# Substitutions in a nanobody modelled against the toxin RelE

The starting design is a 124-residue nanobody (VHH) for which the prediction finds no reliable position on its target, the addiction module toxin RelE. All structures here are computed, and each outcome reflects how a modelled interface is rated, with nothing measured.

Target sequence: MYTVDYTRQALKTHSKLPRNIALQIREKMADITEDPYAQHGNVTKLQNRAGYGLRVGDWRVIYNIDRGKTIIIVIKIGTRGEVYR

Starting nanobody: EVQLVESGGGVVQPGGSLRLSCAASGFTFSKSYMEWVRQAPGKGPEWVSSISYDGSKKLYADSVKGRFTISRDNSKNTLYLQMNSLRPEDTALYYCARGIPFRSKAAYGLFVYSSQGTLVTVSS

Predicted structure:
């Protein structure tokens, strides 16, 4: 029942990813969307900011879950150092 | 390991019907959102339809609503697209994919091809 929304930064970055990374992120986001609160490999809840981090190789996907609206918001995509500002 | 094999495409006259099939393996089909995406010659990919894992929710692009029906058979790991009242503008290469139900059409441009597709040609 969850839907997914991307911020402008996340959308722009995703469109420029290498094909294999983009595919892996899509597959993991599909897993997350089907059951957002289950345990997912390479996903951690962020401690110093709202949301969750998904790891795919050197890339990180920062997302949040809005349970009330049943929306997952992909906030940022970038490399390890770029996403944790 | 994810494999998606489309079939059922062909040449048909305007007003005709076709049923596309997609055989899926390498993931838990019965827990996955599935979708059809098409690409007409010289154009970018266009989302056509999506279906939830249990088939309870079905979504269609405005351009196909009322003419196309998405369905799935989880016991056969197969996704279907029944296409009725076909028009020349439906001519495209059709792909099935593990879907993400995006809220914005801009995100549908993030589609990444993982299969060869099946060709549908609607012409007189």
């Amino acid at each position: 029942m969850y839907t997914v929304d991307y911020t402008r930064q996340a959308l722009k970055t995703h469109s420029k990813l290498p094909r294999n990374i983009a595919l892996q992120i899509r597959e993991k986001m599909a897993d997350i969307t089907e059951d957002p609160y289950a345990q997912h490999g390479n996903v951690t809840k962020l401690q110093n900011r709202a949301g969750y981090g998904l790891r795919v190789g050197d890339w990180r996907v920062i997302y949040n879950i809005d349970r009330g609206k049943t929306i997952i918001i992909v906030i940022k995509i970038g490399t390890r150092g770029e996403v944790y500002r | 390991e994810v494999q998606l094999v489309e079939s059922g495409g062909g040449v048909v006259q305007p007003g005709g019907s076709l049923r596309l099939s997609c055989a899926a393996s390498g993931f838990t089909f019965s827990k996955s959102y599935m979708e059809w995406v098409r690409q007409a010659p010289g154009k970018g990919p266009e989302w056509v339809s999506s279906i939830s894992y249990d088939g309870s929710k079905k979504l269609y692009a405005d351009s196909v609503k009322g003419r196309f029906t998405i369905s799935r058979d989880n016991s056969k790991n197969t996704l279907y697209l029944q296409m009725n009242s076909l028009r020349p503008e439906d001519t495209a290469l059709y792909y099935c994919a593990r879907g993400i139900p995006f809220r914005s059409k801009a995100a549908y441009g993030l589609f990444v091809y993982s299969s060869q597709g099946t060709l549908v040609t609607v012409s007189s």

Residues are numbered sequentially along each chain, without an antibody numbering scheme. Substitutions are always in the nanobody. Each variant is made from and compared with the reference, the best design so far, which is initially the starting design.

1. What does Y33F+R98S do, given that neither original residue has a known partner on the target? It is disfavored by the calculation. The nanobody still has no dependable placement, so contacts cannot show whether losing the hydroxyl or the positive charge is responsible.

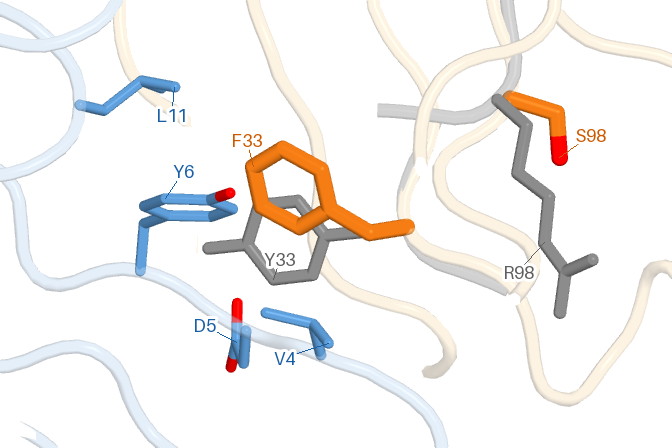
Y33F+R98S near target V4, D5, Y6 and L11, with the old binder laid onto the new pose (old side chains gray, new ones orange, target residues blue). Only one of the repeated predictions is pictured each time, with dashes for its possible hydrogen bonds; the text goes by what most predictions agree on, which may be fewer bonds.

2. Nanobody F102, in the third binding loop (CDR3), also lacks defined contacts. Does adding a hydroxyl through F102Y matter? Predicted affinity is about the same. The pose remains uncertain, and the substitution is not kept.

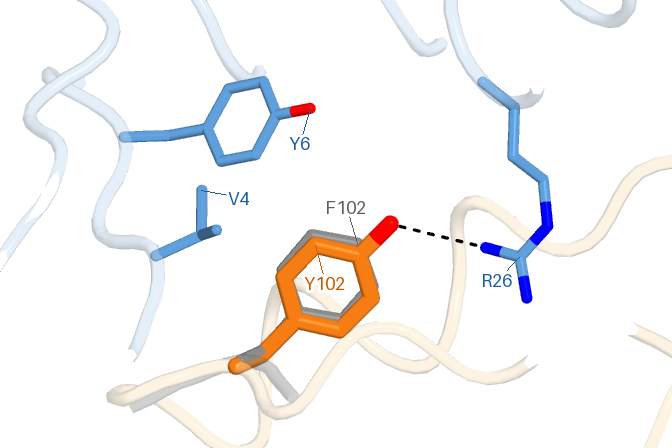
F102Y with target V4, Y6 and R26.

3. How does G99M+P101R+F102H+L110I fare, changing four CDR3 residues that have no established contacts? The set is predicted to be harmful. None of the new side chains can be placed reliably, which leaves the cause open.

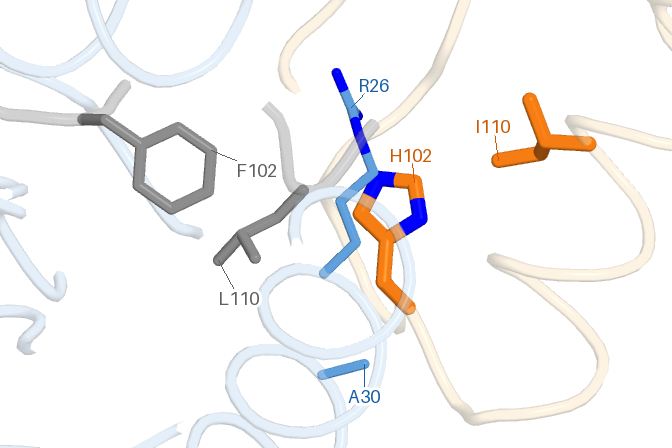
L110I and F102H near target R26 and A30, with the old binder laid onto the new pose.

4. E35R+F111K puts positive charges in place of an acid and an aromatic ring, neither with a clear partner. What follows? Binding is predicted to weaken. With no settled pose before or after, the loss has no structural explanation.

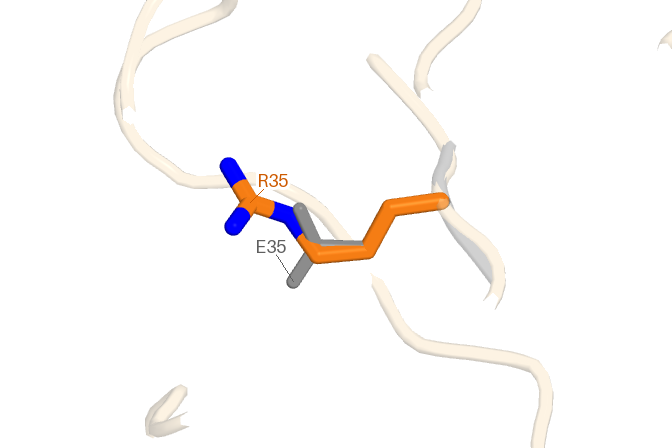
E35R, with the old binder laid onto the new pose and no target residue close enough to draw.

5. What comes of Y53H, at a second-loop tyrosine whose position against the target is unresolved? The calculation is essentially indifferent. The new H53 makes no consistent contact with the target, which may be why.

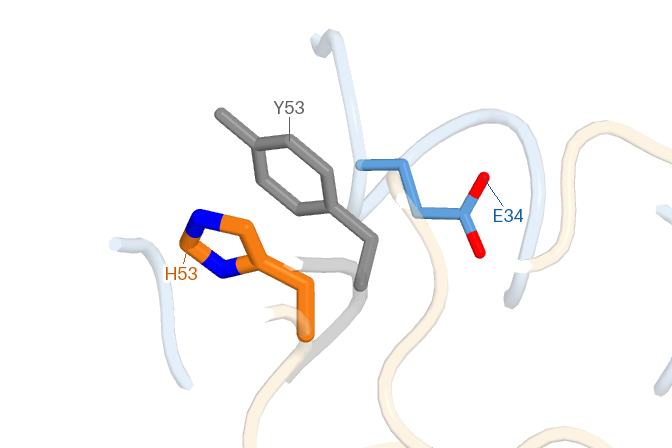
Y53H with target E34.

6. Does S104R+L110I, at two CDR3 positions without assigned partners, shift the prediction? The pair is predicted to be harmless but brings no gain. How the nanobody docks is still unclear.

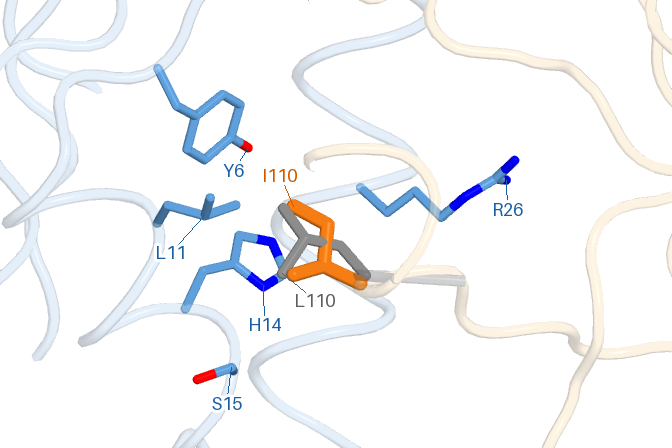
L110I with target Y6, L11, H14, S15 and R26.

7. S32V+K57M+F102W+L110K replaces residues in or near all three loops, none with trustworthy contacts. Which way does it go? Predicted affinity is lower. The variant's placement is uncertain too, and no single substitution can be blamed.

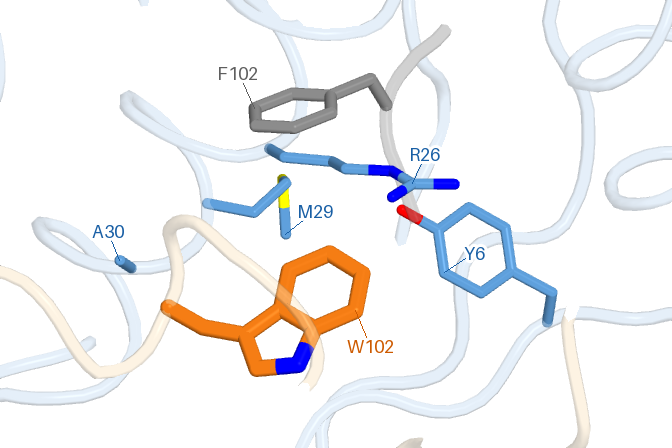
F102W near target Y6, R26, M29 and A30, with the old binder laid onto the new pose.

8. What happens when S32G removes a small first-loop side chain with no known contact? Predicted binding hardly changes. G32 only grazes target E34, probably too lightly to matter.

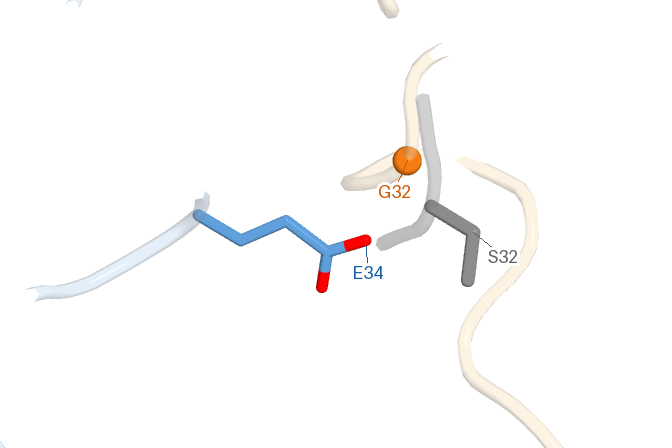
S32G with target E34.

9. K57Q+K105E+A107L+G109E makes the nanobody more negative, again at positions with undefined contacts. What is the effect? The calculation rates it level with the starting design, which remains the reference. L107 rests against target L11, while E109 brushes that same residue and Q57 brushes target M1. E105 finds no lasting partner. These contacts apparently add little, or their effects cancel.

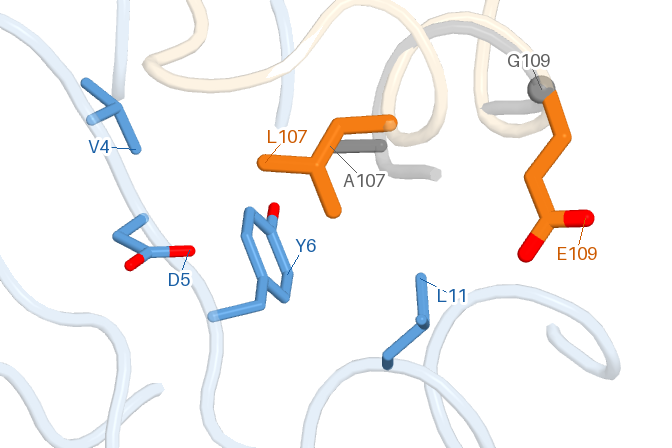
A107L and G109E with target V4, D5, Y6 and L11.

10. What about Y33F+F102Y+G109Q+L110I, at four positions with no reliable contacts in the reference? It is favored by the calculation and becomes the new reference. A defined pose emerges: F33 lies against target M1, Y102 against target V4 and Y6, and I110 among target Y6, L11, H14 and S15. Q109 has no consistent partner. Largely nonpolar packing plausibly anchors the nanobody. However, F102Y alone and L110I alongside S104R are neutral, so the credit goes to the combination.

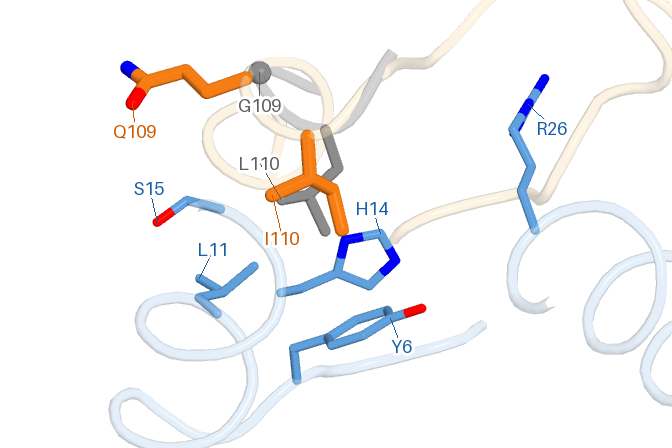
L110I and G109Q with target Y6, L11, H14, S15 and R26.

11. Nanobody P101 touches target M1, T3 and T33, and its backbone hydrogen-bonds to that of target V4. What does P101A do? Predicted affinity stays about level, and proline is retained. Alanine loses target T33 but keeps the other contacts, suggesting that the backbone pairing does not need the proline ring.

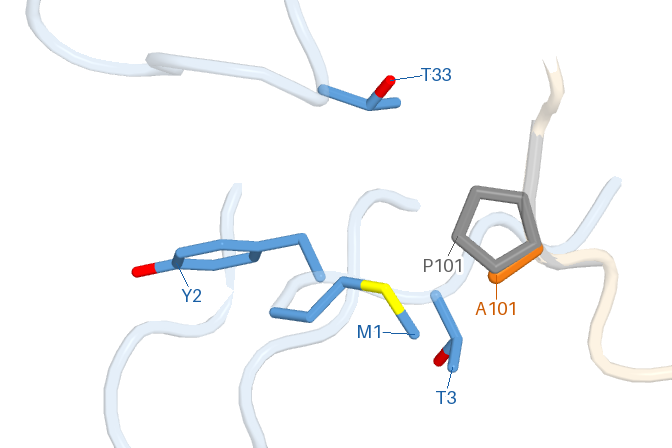
P101A with target M1, Y2, T3 and T33.

12. Nanobody F33 meets target M1, Y102 and I110 cover the patch around target Y6, and K105 has no regular partner. How does F33Y+Y102F+K105G+I110L compare? It is predicted to weaken binding, and the pose becomes uncertain. Three of these substitutions undo parts of variant 10, so those residues probably matter as a group, although K105G may contribute.

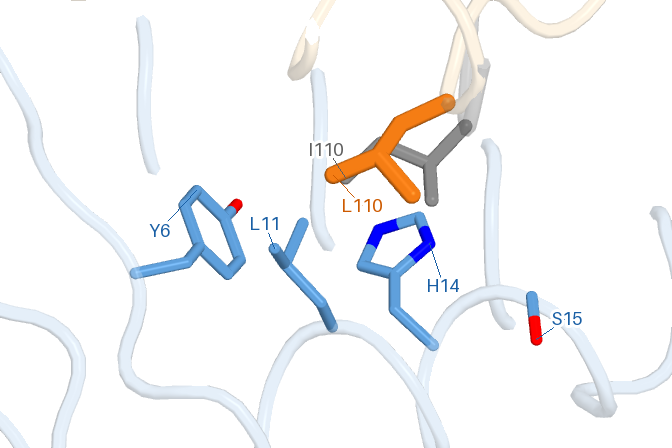
I110L with target Y6, L11, H14 and S15.

13. Nanobody R98 forms salt bridges with target E27, D31 and E34, contacts target A30, and has a backbone hydrogen bond to target R26. Nanobody P101, Y102 and I110 line the target's first strand and nearby helix. What results from R98E+P101R+Y102N+I110Q? Predicted affinity is far lower, and no reliable pose remains. A glutamate facing three acids is likely repelled, and polar residues at 102 and 110 may pack poorly, but these effects cannot be separated.

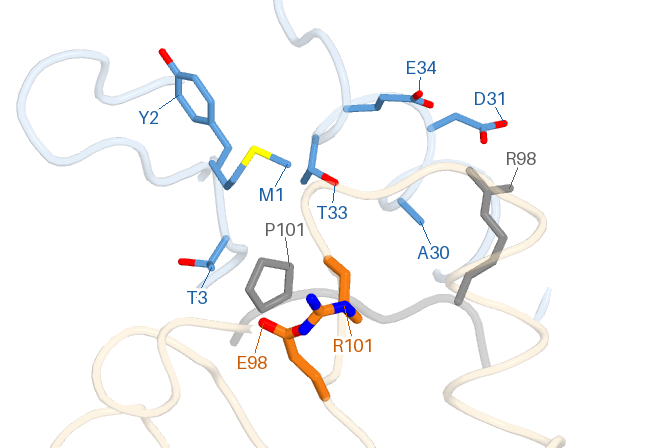
P101R and R98E with target M1, Y2, T3, A30, D31, T33 and E34.

14. Nanobody E35 makes a salt bridge with target R26. What does E35R do by itself? It is strongly disfavored by the calculation, and the nanobody loses its defined placement. The likely reason is that an attractive pair gives way to two arginines facing each other. Variant 4, which also carries E35R, is consistent with this.

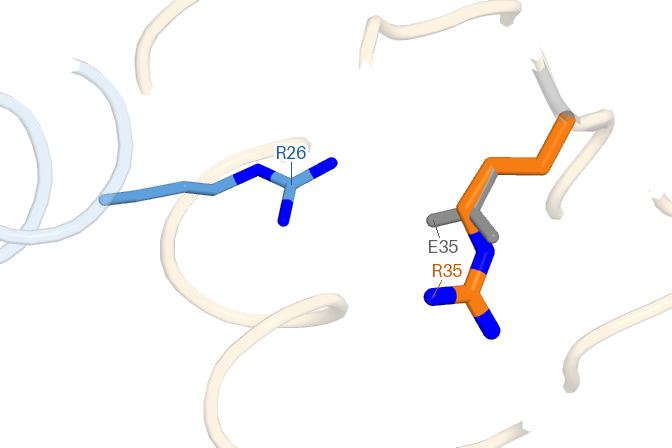
E35R with target R26, the variant laid onto the earlier design's pose.

15. Nanobody V112 sits against R19, A22 and L23 on a target helix, and Y113 has a backbone hydrogen bond to target R19. How does V112D+Y113W fare? The pair is predicted to be harmful, and the docking becomes unclear. Aspartate probably suits the nonpolar surface of target A22 and L23 poorly, though the bulkier tryptophan could also interfere.

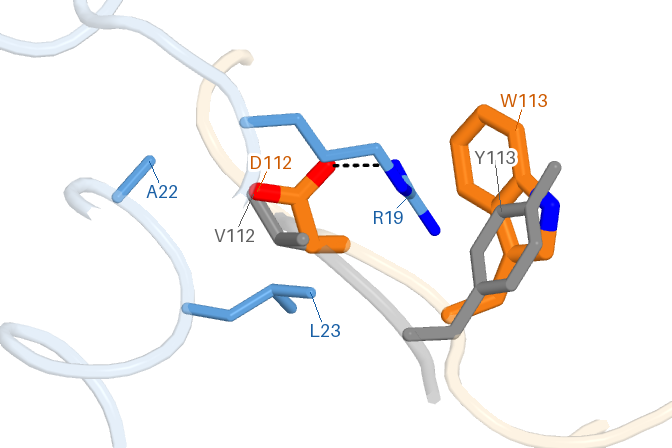
V112D+Y113W with target R19, A22 and L23.

16. Nanobody G99 skims target R26, Y102 contacts target V4 and Y6, and Y113 bonds to target R19. Nanobody R103 pairs its backbone with that of target V4 and leans on target D5 and I71. What is the effect of G99N+Y102F+R103K+Y113D? Binding is predicted to weaken greatly, with no dependable pose left. Crowding at position 99 or disturbed pairing with the target strand could be responsible, but no substitution is tested alone here.

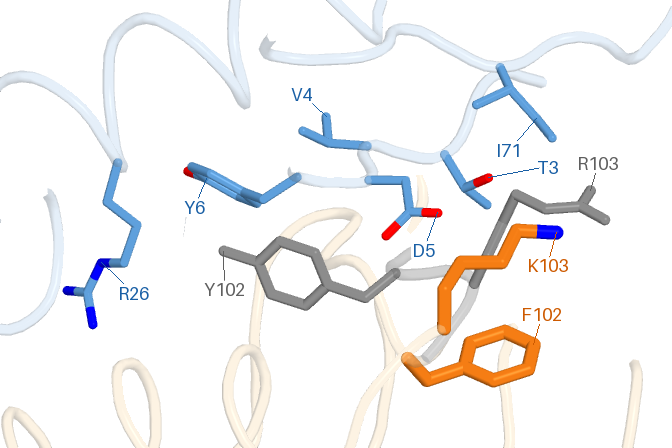
R103K and Y102F with target T3, V4, D5, Y6, R26 and I71.

17. Nanobody P101 still contacts target M1, T3, V4 and T33, while A107 only just reaches target L11. What does P101R+A107Y bring? Predicted affinity is far higher, and this variant becomes the reference. R101 keeps the contacts with target M1 and T3 and the backbone bond to target V4. Y107 hydrogen-bonds to target D5 and lies across target D5, Y6 and L11. Position 101 no longer reaches target T33, nor R103 target I71. The tyrosine's added contacts make it the likelier source of the gain, though arginine may share in it.

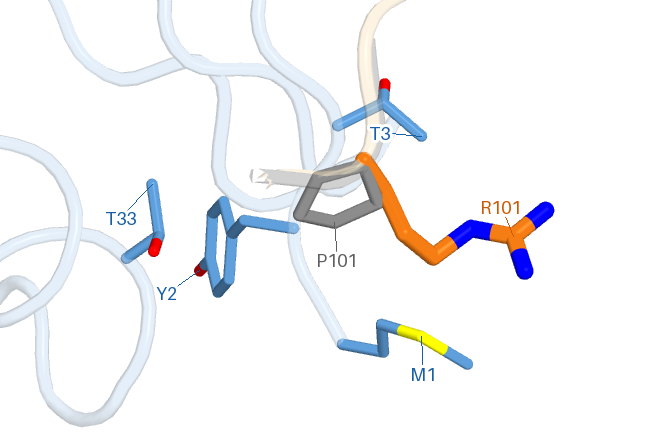
P101R with target M1, Y2, T3 and T33.

18. Nanobody K105 has no persistent contact with the target. Does K105L make a difference? It is predicted to be helpful and is carried forward. L105 has no steady partner either, so the contacts do not explain the gain.

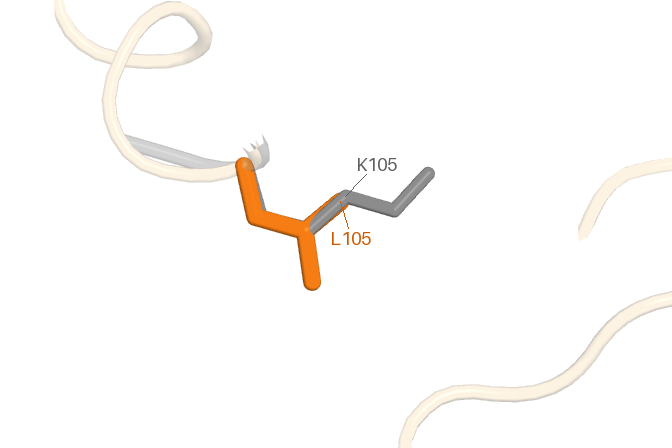
K105L, with no target residue close enough to draw.

The best design overall is variant 18, which carries Y33F+P101R+F102Y+K105L+A107Y+G109Q+L110I. Its predicted affinity is far higher than that of the starting design, and its interface is modelled with moderate confidence.

Final nanobody: EVQLVESGGGVVQPGGSLRLSCAASGFTFSKSFMEWVRQAPGKGPEWVSSISYDGSKKLYADSVKGRFTISRDNSKNTLYLQMNSLRPEDTALYYCARGIRYRSLAYYQIFVYSSQGTLVTVSS

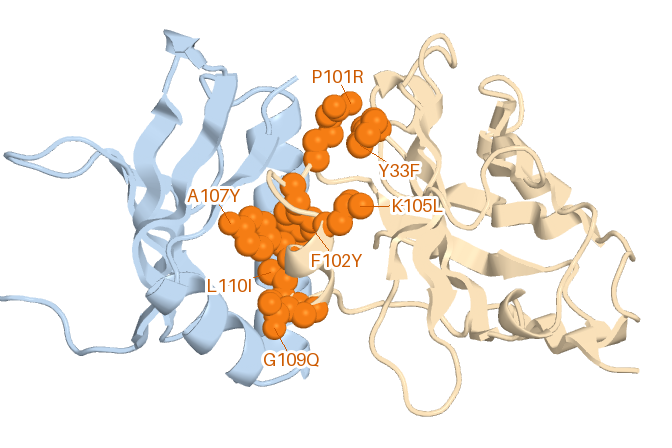
The whole final complex, with the target pale blue, the nanobody pale orange and the side chains that differ from the start as orange spheres.

Against this target, the predictions favor a CDR3 that runs along the first strand, with nanobody positions 101 and 103 forming backbone hydrogen bonds to target V4. Proline, alanine and arginine all support that pairing at 101. Aromatic side chains surround it in the best design: F33 on target M1, Y102 on target V4 and Y6 with a hydrogen bond to target R26, and Y107 across target D5, Y6 and L11.

The target's helices are covered in the model by nonpolar nanobody side chains. I110 meets target L11, H14 and S15, I100 meets target R26, M29 and A30, F111 meets target R26, and V112 meets target A22, L23 and R26. Complementary charges complete the site, with an acid at nanobody position 35 for target R26, and arginines at 98 for target D31 and E34 and at 103 for target D5.

The predictions argue most clearly against reversing the charge at nanobody position 35. On the less direct evidence of combined substitutions, they also disfavor losing R98, enlarging G99, and putting polar or charged side chains at 110 and 112.